# Sequence Changes in a Minibinder Against Bacterial Ribosomal Protein uL22

The target was the large ribosomal subunit protein uL22 from Bacteria, possibly one domain of it.

Target sequence: MEARAVAKYIRMSPQKARLVVDLIRGKRVEDAREILTYSQKRSGEIVGKVLKSAVANATQNPNIDEKILFVKEVLVDQGPSLKRWRARAQGRAASIKKRMSHITVILDEK

Starting binder sequence: PRYELLAENIRDEDDALDFLDSDEFRRLGFDEDPLPMTAENGDRPRLFAVFLRADDGDDYVLVVVDRPLDDMEPGRLYLIPEDDFFELLASQ

Structure prediction before any mutation:
Amino acid sequence: MEARAVAKYIRMSPQKARLVVDLIRGKRVEDAREILTYSQKRSGEIVGKVLKSAVANATQNPNIDEKILFVKEVLVDQGPSLKRWRARAQGRAASIKKRMSHITVILDEK
Amino acid sequence: PRYELLAENIRDEDDALDFLDSDEFRRLGFDEDPLPMTAENGDRPRLFAVFLRADDGDDYVLVVVDRPLDDMEPGRLYLIPEDDFFELLASQ
Repeated sequence: MEARAVAKYIRMSPQKARLVVDLIRGKRVEDAREILTYSQKRSGEIVGKVLKSAVANATQNPNIDEKILFVKEVLVDQGPSLKRWRARAQGRAASIKKRMSHITVILDEK
Repeated sequence: PRYELLAENIRDEDDALDFLDSDEFRRLGFDEDPLPMTAENGDRPRLFAVFLRADDGDDYVLVVVDRPLDDMEPGRLYLIPEDDFFELLASQ
């Protein structure tokens, strides 16, 4: 079973975000939380919320215990095409619609 | 109620993000840098969430659901405290 959470339009350079997400790739969720707790940057807080959302989504299944989950993949990119965004946000300087990082955390059972 | 109805006619992620650009949202006075997020267990998101921080340091979540969840209904945008959001998400 695979569960994920995606944070979009994060005001953080992909380079900074990758430094943080690379630390948790492959880790058990418990270990990943500890790593992020010791991160002193805003990116650690943000990635932590993405992880927490993915865990909450996974544990909606009562057969899934957080202790068996691990971070299968973490992705940082500028995201897919924003053509829908241009149509909806044109003429506005909405900060969440600028070129930002998208962070994906994918969990699986080990 | 653990949540507050903020808007109607919010059918999807795009409508929710348009609300974030509205004067109505701006008047609420949240600190900036909303963090939009989706949670998926398959092909489709079950809910769309935007994490917010108020000027007093409290954290909140804007939520749109794709099906009835607790007292929340599709097509509407709700505001709930962040801790309540995670409790609700985990209990489903």

Every structure and every outcome below was computed by a structure prediction model, and none has been tested at the bench.

## 1. Aspartate 33 to glycine, with phenylalanine 51 to tyrosine

The first variant made two changes to the starting design. Asp33 lay in a loop and Phe51 on the third strand. The model had not settled on how the starting design sat against the target, so neither residue could be assigned a contact.

The variant was expected to be a weaker binder than the starting design, which remained the running best. The new pose was equally unsettled, so the contacts offered no explanation, and the two changes could not be told apart.

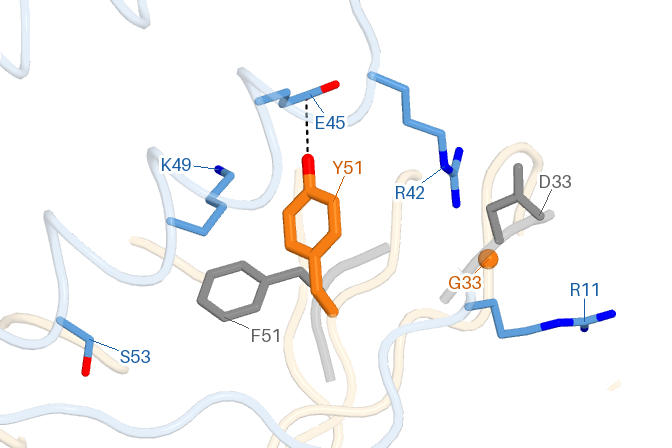
Close-up of phenylalanine 51 to tyrosine and aspartate 33 to glycine, with the old side chains in gray, the new ones in orange, and target residues Arg11, Arg42, Glu45, Lys49 and Ser53 in blue. The close-ups each come from a single predicted structure, whose polar contacts are dashed; the description keeps to bonds found in a majority of the models.

## 2. Glutamate 13 to lysine

Glu13 sat on the binder's first helix. The change replaced its negative charge with a positive one. What Glu13 touched was still unknown, for want of a reliable pose.

With lysine there, the design was expected to be a weaker binder, and the change was dropped. No contact could be read for Lys13 either. The target is rich in lysine and arginine, so a likely reason is that a positive charge suited it less well than a negative one.

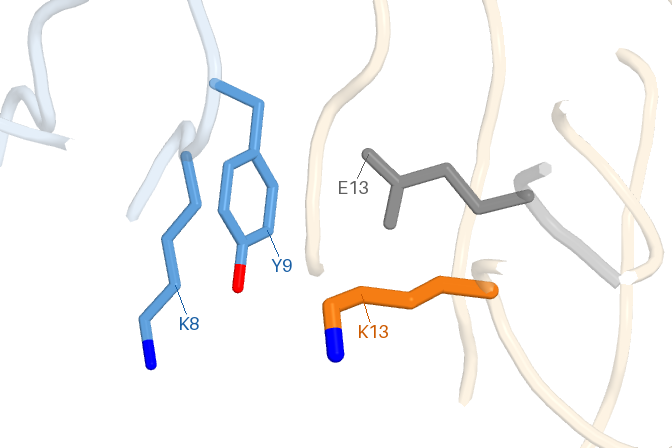
Close-up of glutamate 13 to lysine, with target residues Lys8 and Tyr9.

## 3. Aspartate 21 to asparagine, with arginine 46 to glutamine

Asp21 belonged to the first helix and Arg46 to the third strand. Each change removed a charge while keeping a polar side chain. The contacts of both original residues remained undetermined.

This variant was expected to bind about as well as the running best, which was kept unchanged. The model gave no dependable contacts for Asn21 or Gln46, and a near-tie from two joint changes could conceal opposing effects.

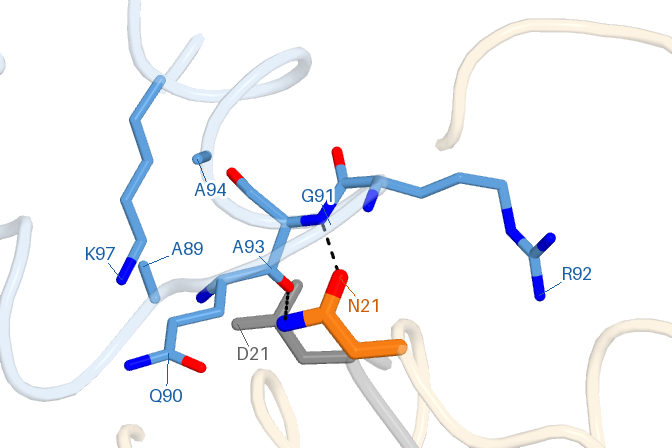
Close-up of aspartate 21 to asparagine, with target residues Ala89, Gln90, Gly91, Arg92, Ala93, Ala94 and Lys97.

## 4. Glutamate 82 to tyrosine

Glu82 was on the third helix, and here an acidic side chain gave way to a large aromatic one. Its partners on the target could not yet be named.

The tyrosine variant was expected to be a weaker binder, and glutamate was retained. Contacts remained unreadable after the change. Loss of a negative charge facing a basic target is a plausible cause, though no more than that.

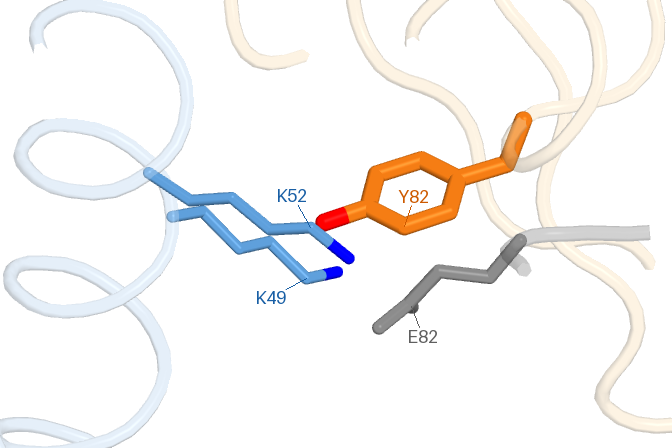
Close-up of glutamate 82 to tyrosine, with target residues Lys49 and Lys52.

## 5. Threonine 38 to alanine, with glutamate 40 to alanine

Both positions lay on the binder's second strand. The changes swapped two polar side chains, one of them charged, for small methyl groups. As before, no contacts could be given for the originals.

Together, the changes were expected to make a stronger binder, and both were carried forward into a new running best. Contacts could now be read: Ala38 paired backbone to backbone with the target's Val6, and the backbone of Ala40 hydrogen-bonded to the target's Asn57. Smaller side chains may have let this strand lie closer to the target, but the variant does not show which alanine mattered more.

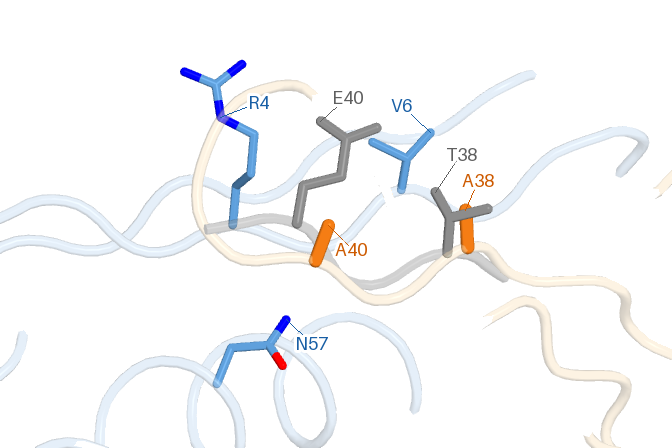
Close-up of threonine 38 to alanine and glutamate 40 to alanine, with target residues Arg4, Val6 and Asn57.

## 6. Alanine 39 to leucine

Ala39 sat between the two new alanines on the second strand. Its short side chain made only slight contact with the target's Asn57. Leucine kept the position nonpolar but made it much larger.

The leucine variant was expected to be a far stronger binder and became the running best. Leu39 lay against the target's Ala5, Ser53 and Asn57. Elsewhere, Glu13 and Pro36 came to rest against Lys8 of the target, and Ala40 gained backbone pairing with its Arg4. As this was a single change, the gain can be credited to it, most likely because the larger nonpolar side chain covered more of the target's surface.

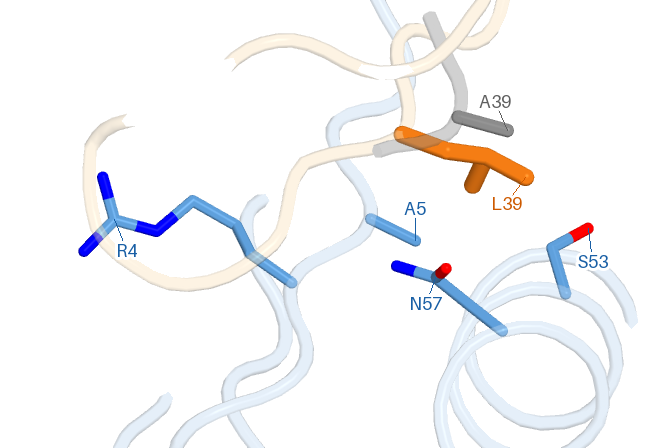
Close-up of alanine 39 to leucine, with target residues Arg4, Ala5, Ser53 and Asn57.

## 7. Aspartate 14 to glutamate, with alanine 40 to asparagine

Asp14, on the first helix, formed a salt bridge with the target's Lys97. Ala40, on the second strand, paired through its backbone with Arg4 and also hydrogen-bonded to Asn57. One change lengthened an acid; the other put a polar amide on the strand.

The pair was expected to be a far weaker binder, and neither change was kept. Glu14 bridged to the target's Arg84 instead of Lys97. Asn40 kept the bond to Asn57 and touched Arg4, but lost the backbone pairing there. Leu17 also came away from Lys97, and Asp21 lost its contacts with Gly91 and the backbone of Arg92. The longer acid may have favored a different basic partner, though the blame cannot be divided between the two changes.

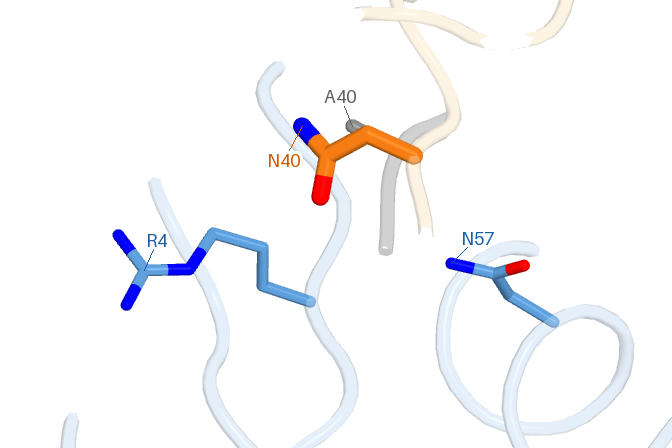
Close-up of alanine 40 to asparagine, with target residues Arg4 and Asn57.

## 8. Leucine 17 to arginine

Leu17, on the first helix, rested against the target's Tyr9 and Lys97. The change replaced a nonpolar side chain with a long, positively charged one.

This variant was expected to be a far weaker binder, so leucine stayed. The whole binder shifted on the target, and Arg17 ended up near the target's Arg11, a residue of like charge. The salt bridges from Glu13 to Lys8 and from Asp14 to Lys97 were lost. Some strand contacts were gained, including Leu39 against Ala7, but they did not compensate. Repulsion between positive charges is the likely reason.

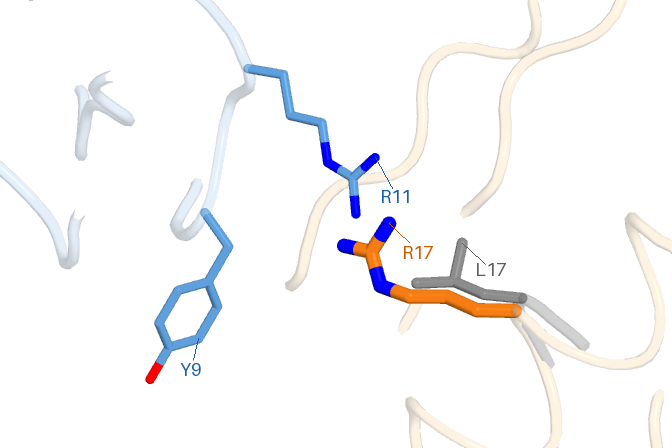
Close-up of leucine 17 to arginine, with the old binder laid onto the new pose and target residues Tyr9 and Arg11.

## 9. Alanine 38 to threonine, with valine 61 to isoleucine

The first change restored the starting residue at position 38, where Ala38 paired backbone to backbone with the target's Val6. The second enlarged a nonpolar residue on the fourth strand that had no steady contact with the target.

The combination was expected to be a far weaker binder, and the running best stood. Thr38 only grazed Val6 and Lys8, without the backbone pairing, while Ile61 still had no steady contact. Leu39 lost Ala5, and Asn41 lost its hydrogen bond to Asn57. A new salt bridge from Glu82 to Lys52 did not offset this. The bulkier threonine may have disturbed the strand, but a contribution from isoleucine cannot be excluded.

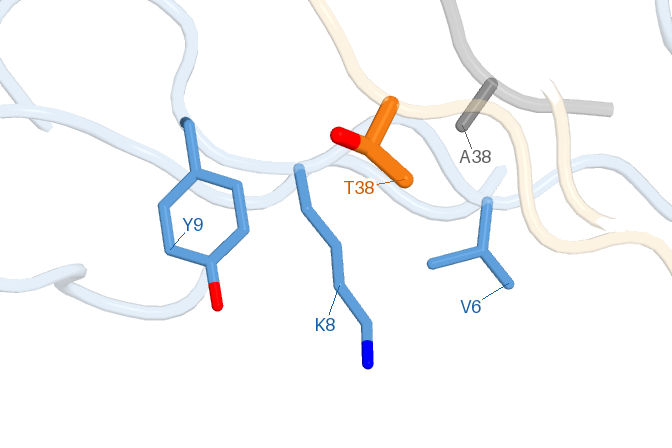
Close-up of alanine 38 to threonine, with target residues Val6, Lys8 and Tyr9.

## 10. Aspartate 58 to serine, with leucine 89 to isoleucine

Asp58, near the fourth strand, had no steady contact with the target. Leu89, on the third helix, lay against the target's Ala56. One change removed a charge, and the other altered only the shape of a nonpolar side chain.

The variant was expected to be a stronger binder, and both changes were carried forward. Yet the contacts were unchanged: Ser58 still had none that was steady, and Ile89 still rested on Ala56. They do not explain the gain, nor show which change brought it.

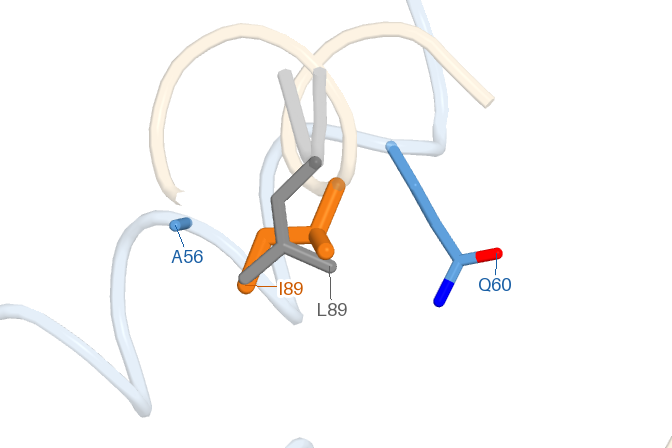
Close-up of leucine 89 to isoleucine, with target residues Ala56 and Gln60.

## 11. Aspartate 33 to glutamate

In the running best, the loop residue Asp33 formed salt bridges with three target arginines: Arg11, Arg42 and Arg99. Glutamate carries the same charge on a longer side chain.

The two designs were expected to bind about equally well, and aspartate was retained. Glu33 kept the salt bridge with Arg42 and lay against Arg11, while Asn41 lost its hydrogen bond to Asn57. The preserved negative charge probably explains why so little changed.

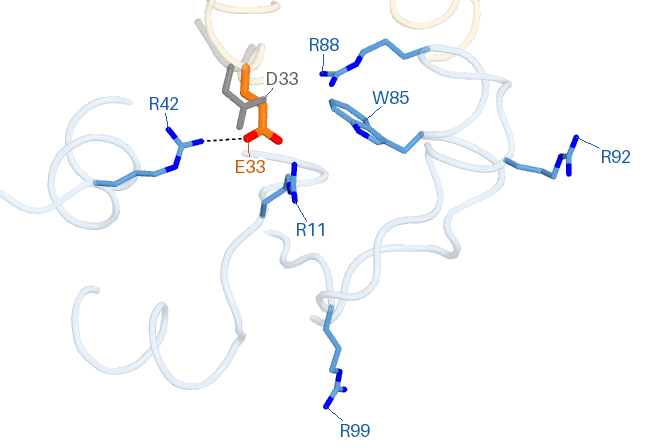
Close-up of aspartate 33 to glutamate, with target residues Arg11, Arg42, Trp85, Arg88, Arg92 and Arg99.

## 12. Aspartate 43 to tyrosine

Asp43 sat in the loop after the second strand and made only slight contact with the target's Arg4. The change exchanged a small acid for a bulky aromatic residue.

Tyrosine was expected to make a far weaker binder, and the change was not kept. Tyr43 only brushed the target's Met1. The larger losses lay on the first helix, where Asp14, Leu17 and Asp18 all let go of Lys97, although Asp14 found Arg84 instead. Tyrosine's bulk may have been poorly tolerated in the loop, but the contacts do not show how the effect reached the helix.

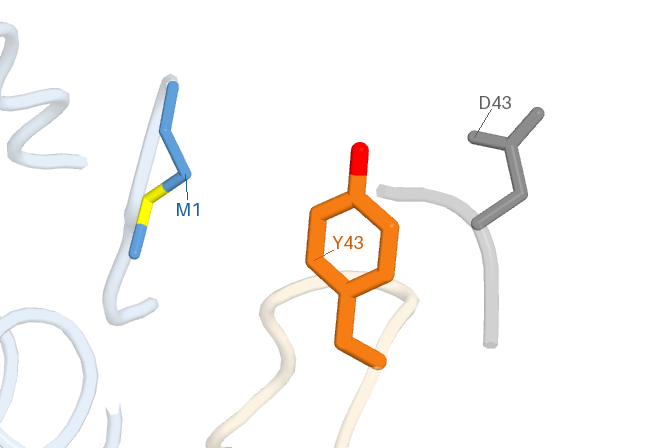
Close-up of aspartate 43 to tyrosine, with the old binder laid onto the new pose and target residue Met1.

## 13. Arginine 46 to glutamine, with glutamine 92 to arginine

Arg46, on the third strand, hydrogen-bonded to the target's Asn57 and lay against its Gln60. Gln92, at the end of the chain, made slight contact with Gln60. The two changes in effect exchanged these residues.

The variant was expected to be a far weaker binder, and neither change was adopted. Gln46 only skimmed Gln60. Arg92 made a hydrogen bond to Asn57, but that did not rescue the design, and Pro34 lost its contact with the target's own Arg92. The shorter glutamine probably could not replace what Arg46 supplied, though the changes were not tested apart in this pose.

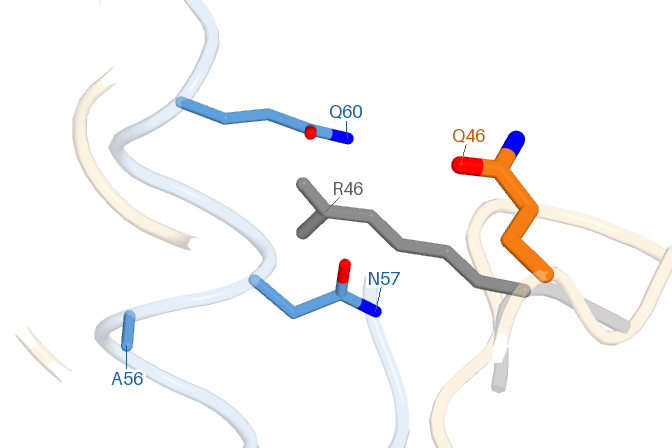
Close-up of arginine 46 to glutamine, with target residues Ala56, Asn57 and Gln60.

## 14. Aspartate 18 to tyrosine, with arginine 46 to threonine

Asp18, on the first helix, formed a salt bridge with the target's Lys97. Arg46 held Asn57 and Gln60 as before. Both changes removed a charge.

Together they were expected to give a far weaker binder, and the running best was unchanged. Tyr18 lay against the target's Ala89, with no salt bridge, and Thr46 made only slight contact with Asn57. Leu17 lost Tyr9, Pro34 lost Arg92, and Ala90 lost Ala56. The loss of charged and polar contacts at both sites fits the result, but their shares are unknown.

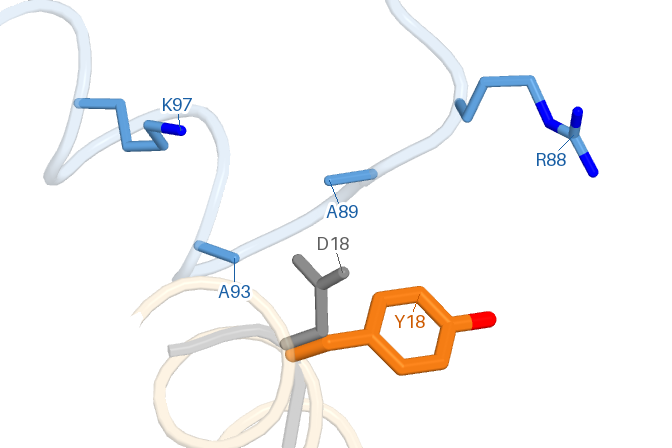
Close-up of aspartate 18 to tyrosine, with target residues Arg88, Ala89, Ala93 and Lys97.

## 15. Phenylalanine 51 to histidine, with arginine 67 to phenylalanine

Phe51, on the third strand, lay against the target's Lys49. The loop residue Arg67 made slight contact with Gln60. The first change made an aromatic residue smaller and more polar; the second replaced a charge with a nonpolar ring.

The variant was expected to be a far weaker binder, and both original residues stayed. His51 barely met Ser53, and Phe67 had no steady contact. The first helix again lost Lys97, with Asp14 turning to Arg84. Histidine may have covered Lys49 less well than phenylalanine, but the joint change leaves this open.

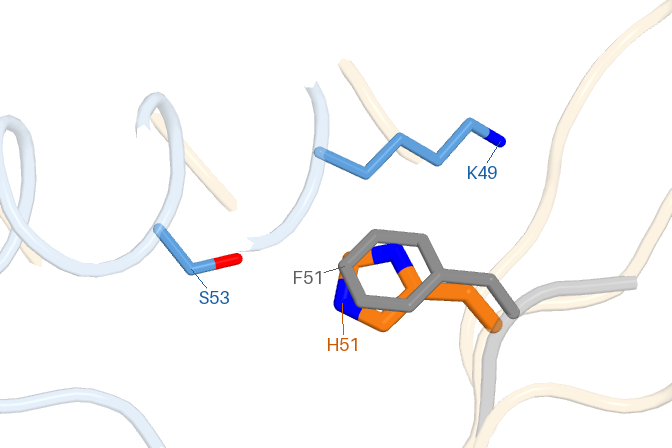
Close-up of phenylalanine 51 to histidine, with target residues Lys49 and Ser53.

## 16. Methionine 37 to glutamine

Met37, on the second strand, rested against five target residues: Val6, Ala7, Lys49, Val50 and Ser53. Glutamine is similar in length but polar.

Glutamine was expected to make a far weaker binder, so methionine was retained. The binder shifted, leaving Gln37 with slight contacts to Ala7, Lys8 and Tyr9, and the first helix lost Lys97. A new hydrogen bond from the backbone of Ile89 to Gln60 was little compensation. The likely reason is that a polar amide suited this largely nonpolar patch poorly.

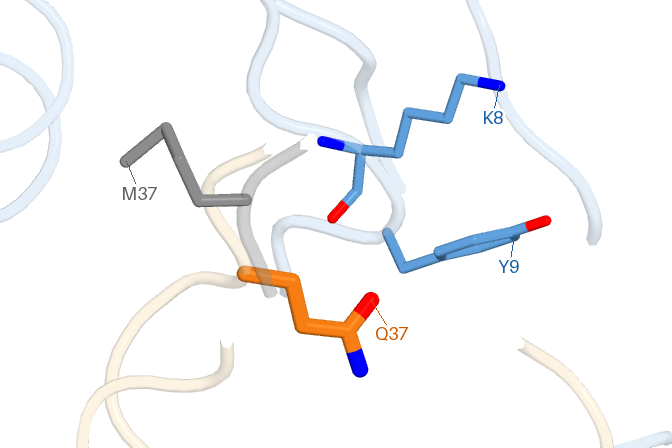
Close-up of methionine 37 to glutamine, with the old binder laid onto the new pose and target residues Lys8 and Tyr9.

## The final design

The overall best was the variant from section 10, which carried alanine at 38 and 40, leucine at 39, serine at 58 and isoleucine at 89. It was expected to be a far stronger binder than the starting design.

Final binder sequence: PRYELLAENIRDEDDALDFLDSDEFRRLGFDEDPLPMALANGDRPRLFAVFLRADDGSDYVLVVVDRPLDDMEPGRLYLIPEDDFFELIASQ

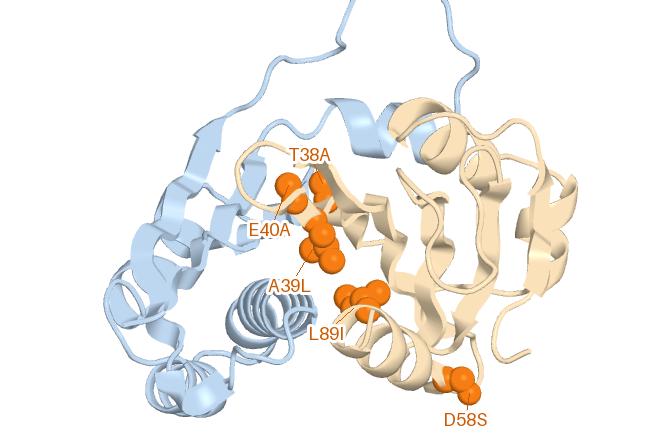
The whole final complex, with the target in pale blue, the binder in pale orange, and the side chains that differ from the starting design as orange spheres.

## What this target wants from a binder

The predictions favor a binder whose second strand pairs with the target's edge strand, residues 3 to 8. Small residues at 38 and 40 accompanied that pairing, and threonine at 38 or asparagine at 40 accompanied its partial loss, though always alongside another change. Between them, position 39 wants a large nonpolar side chain, the clearest single gain. Position 37 also wants a nonpolar one, and glutamine there should be avoided.

The first helix needs a nonpolar residue at 17 and appears to benefit from acids at 13, 14 and 18, which face the target's Lys8 and Lys97. Positive charge is best avoided at 13 and 17. The case for acids at 14 and 18 is less certain, since both were changed only in pairs, and at 21 removing the charge made no clear difference. In the loop at 33, either acid appears to serve the arginine cluster.

Arginine at 46 is favored in the settled pose, where both replacements came with large predicted losses, but each had a companion change. Phenylalanine at 51 carries the same caution. Glutamate is preferred over tyrosine at 82, where it meets Lys49, and tyrosine should be kept out of the loop at 43. Isoleucine at 89 and serine at 58 came with a gain that the contacts leave unexplained.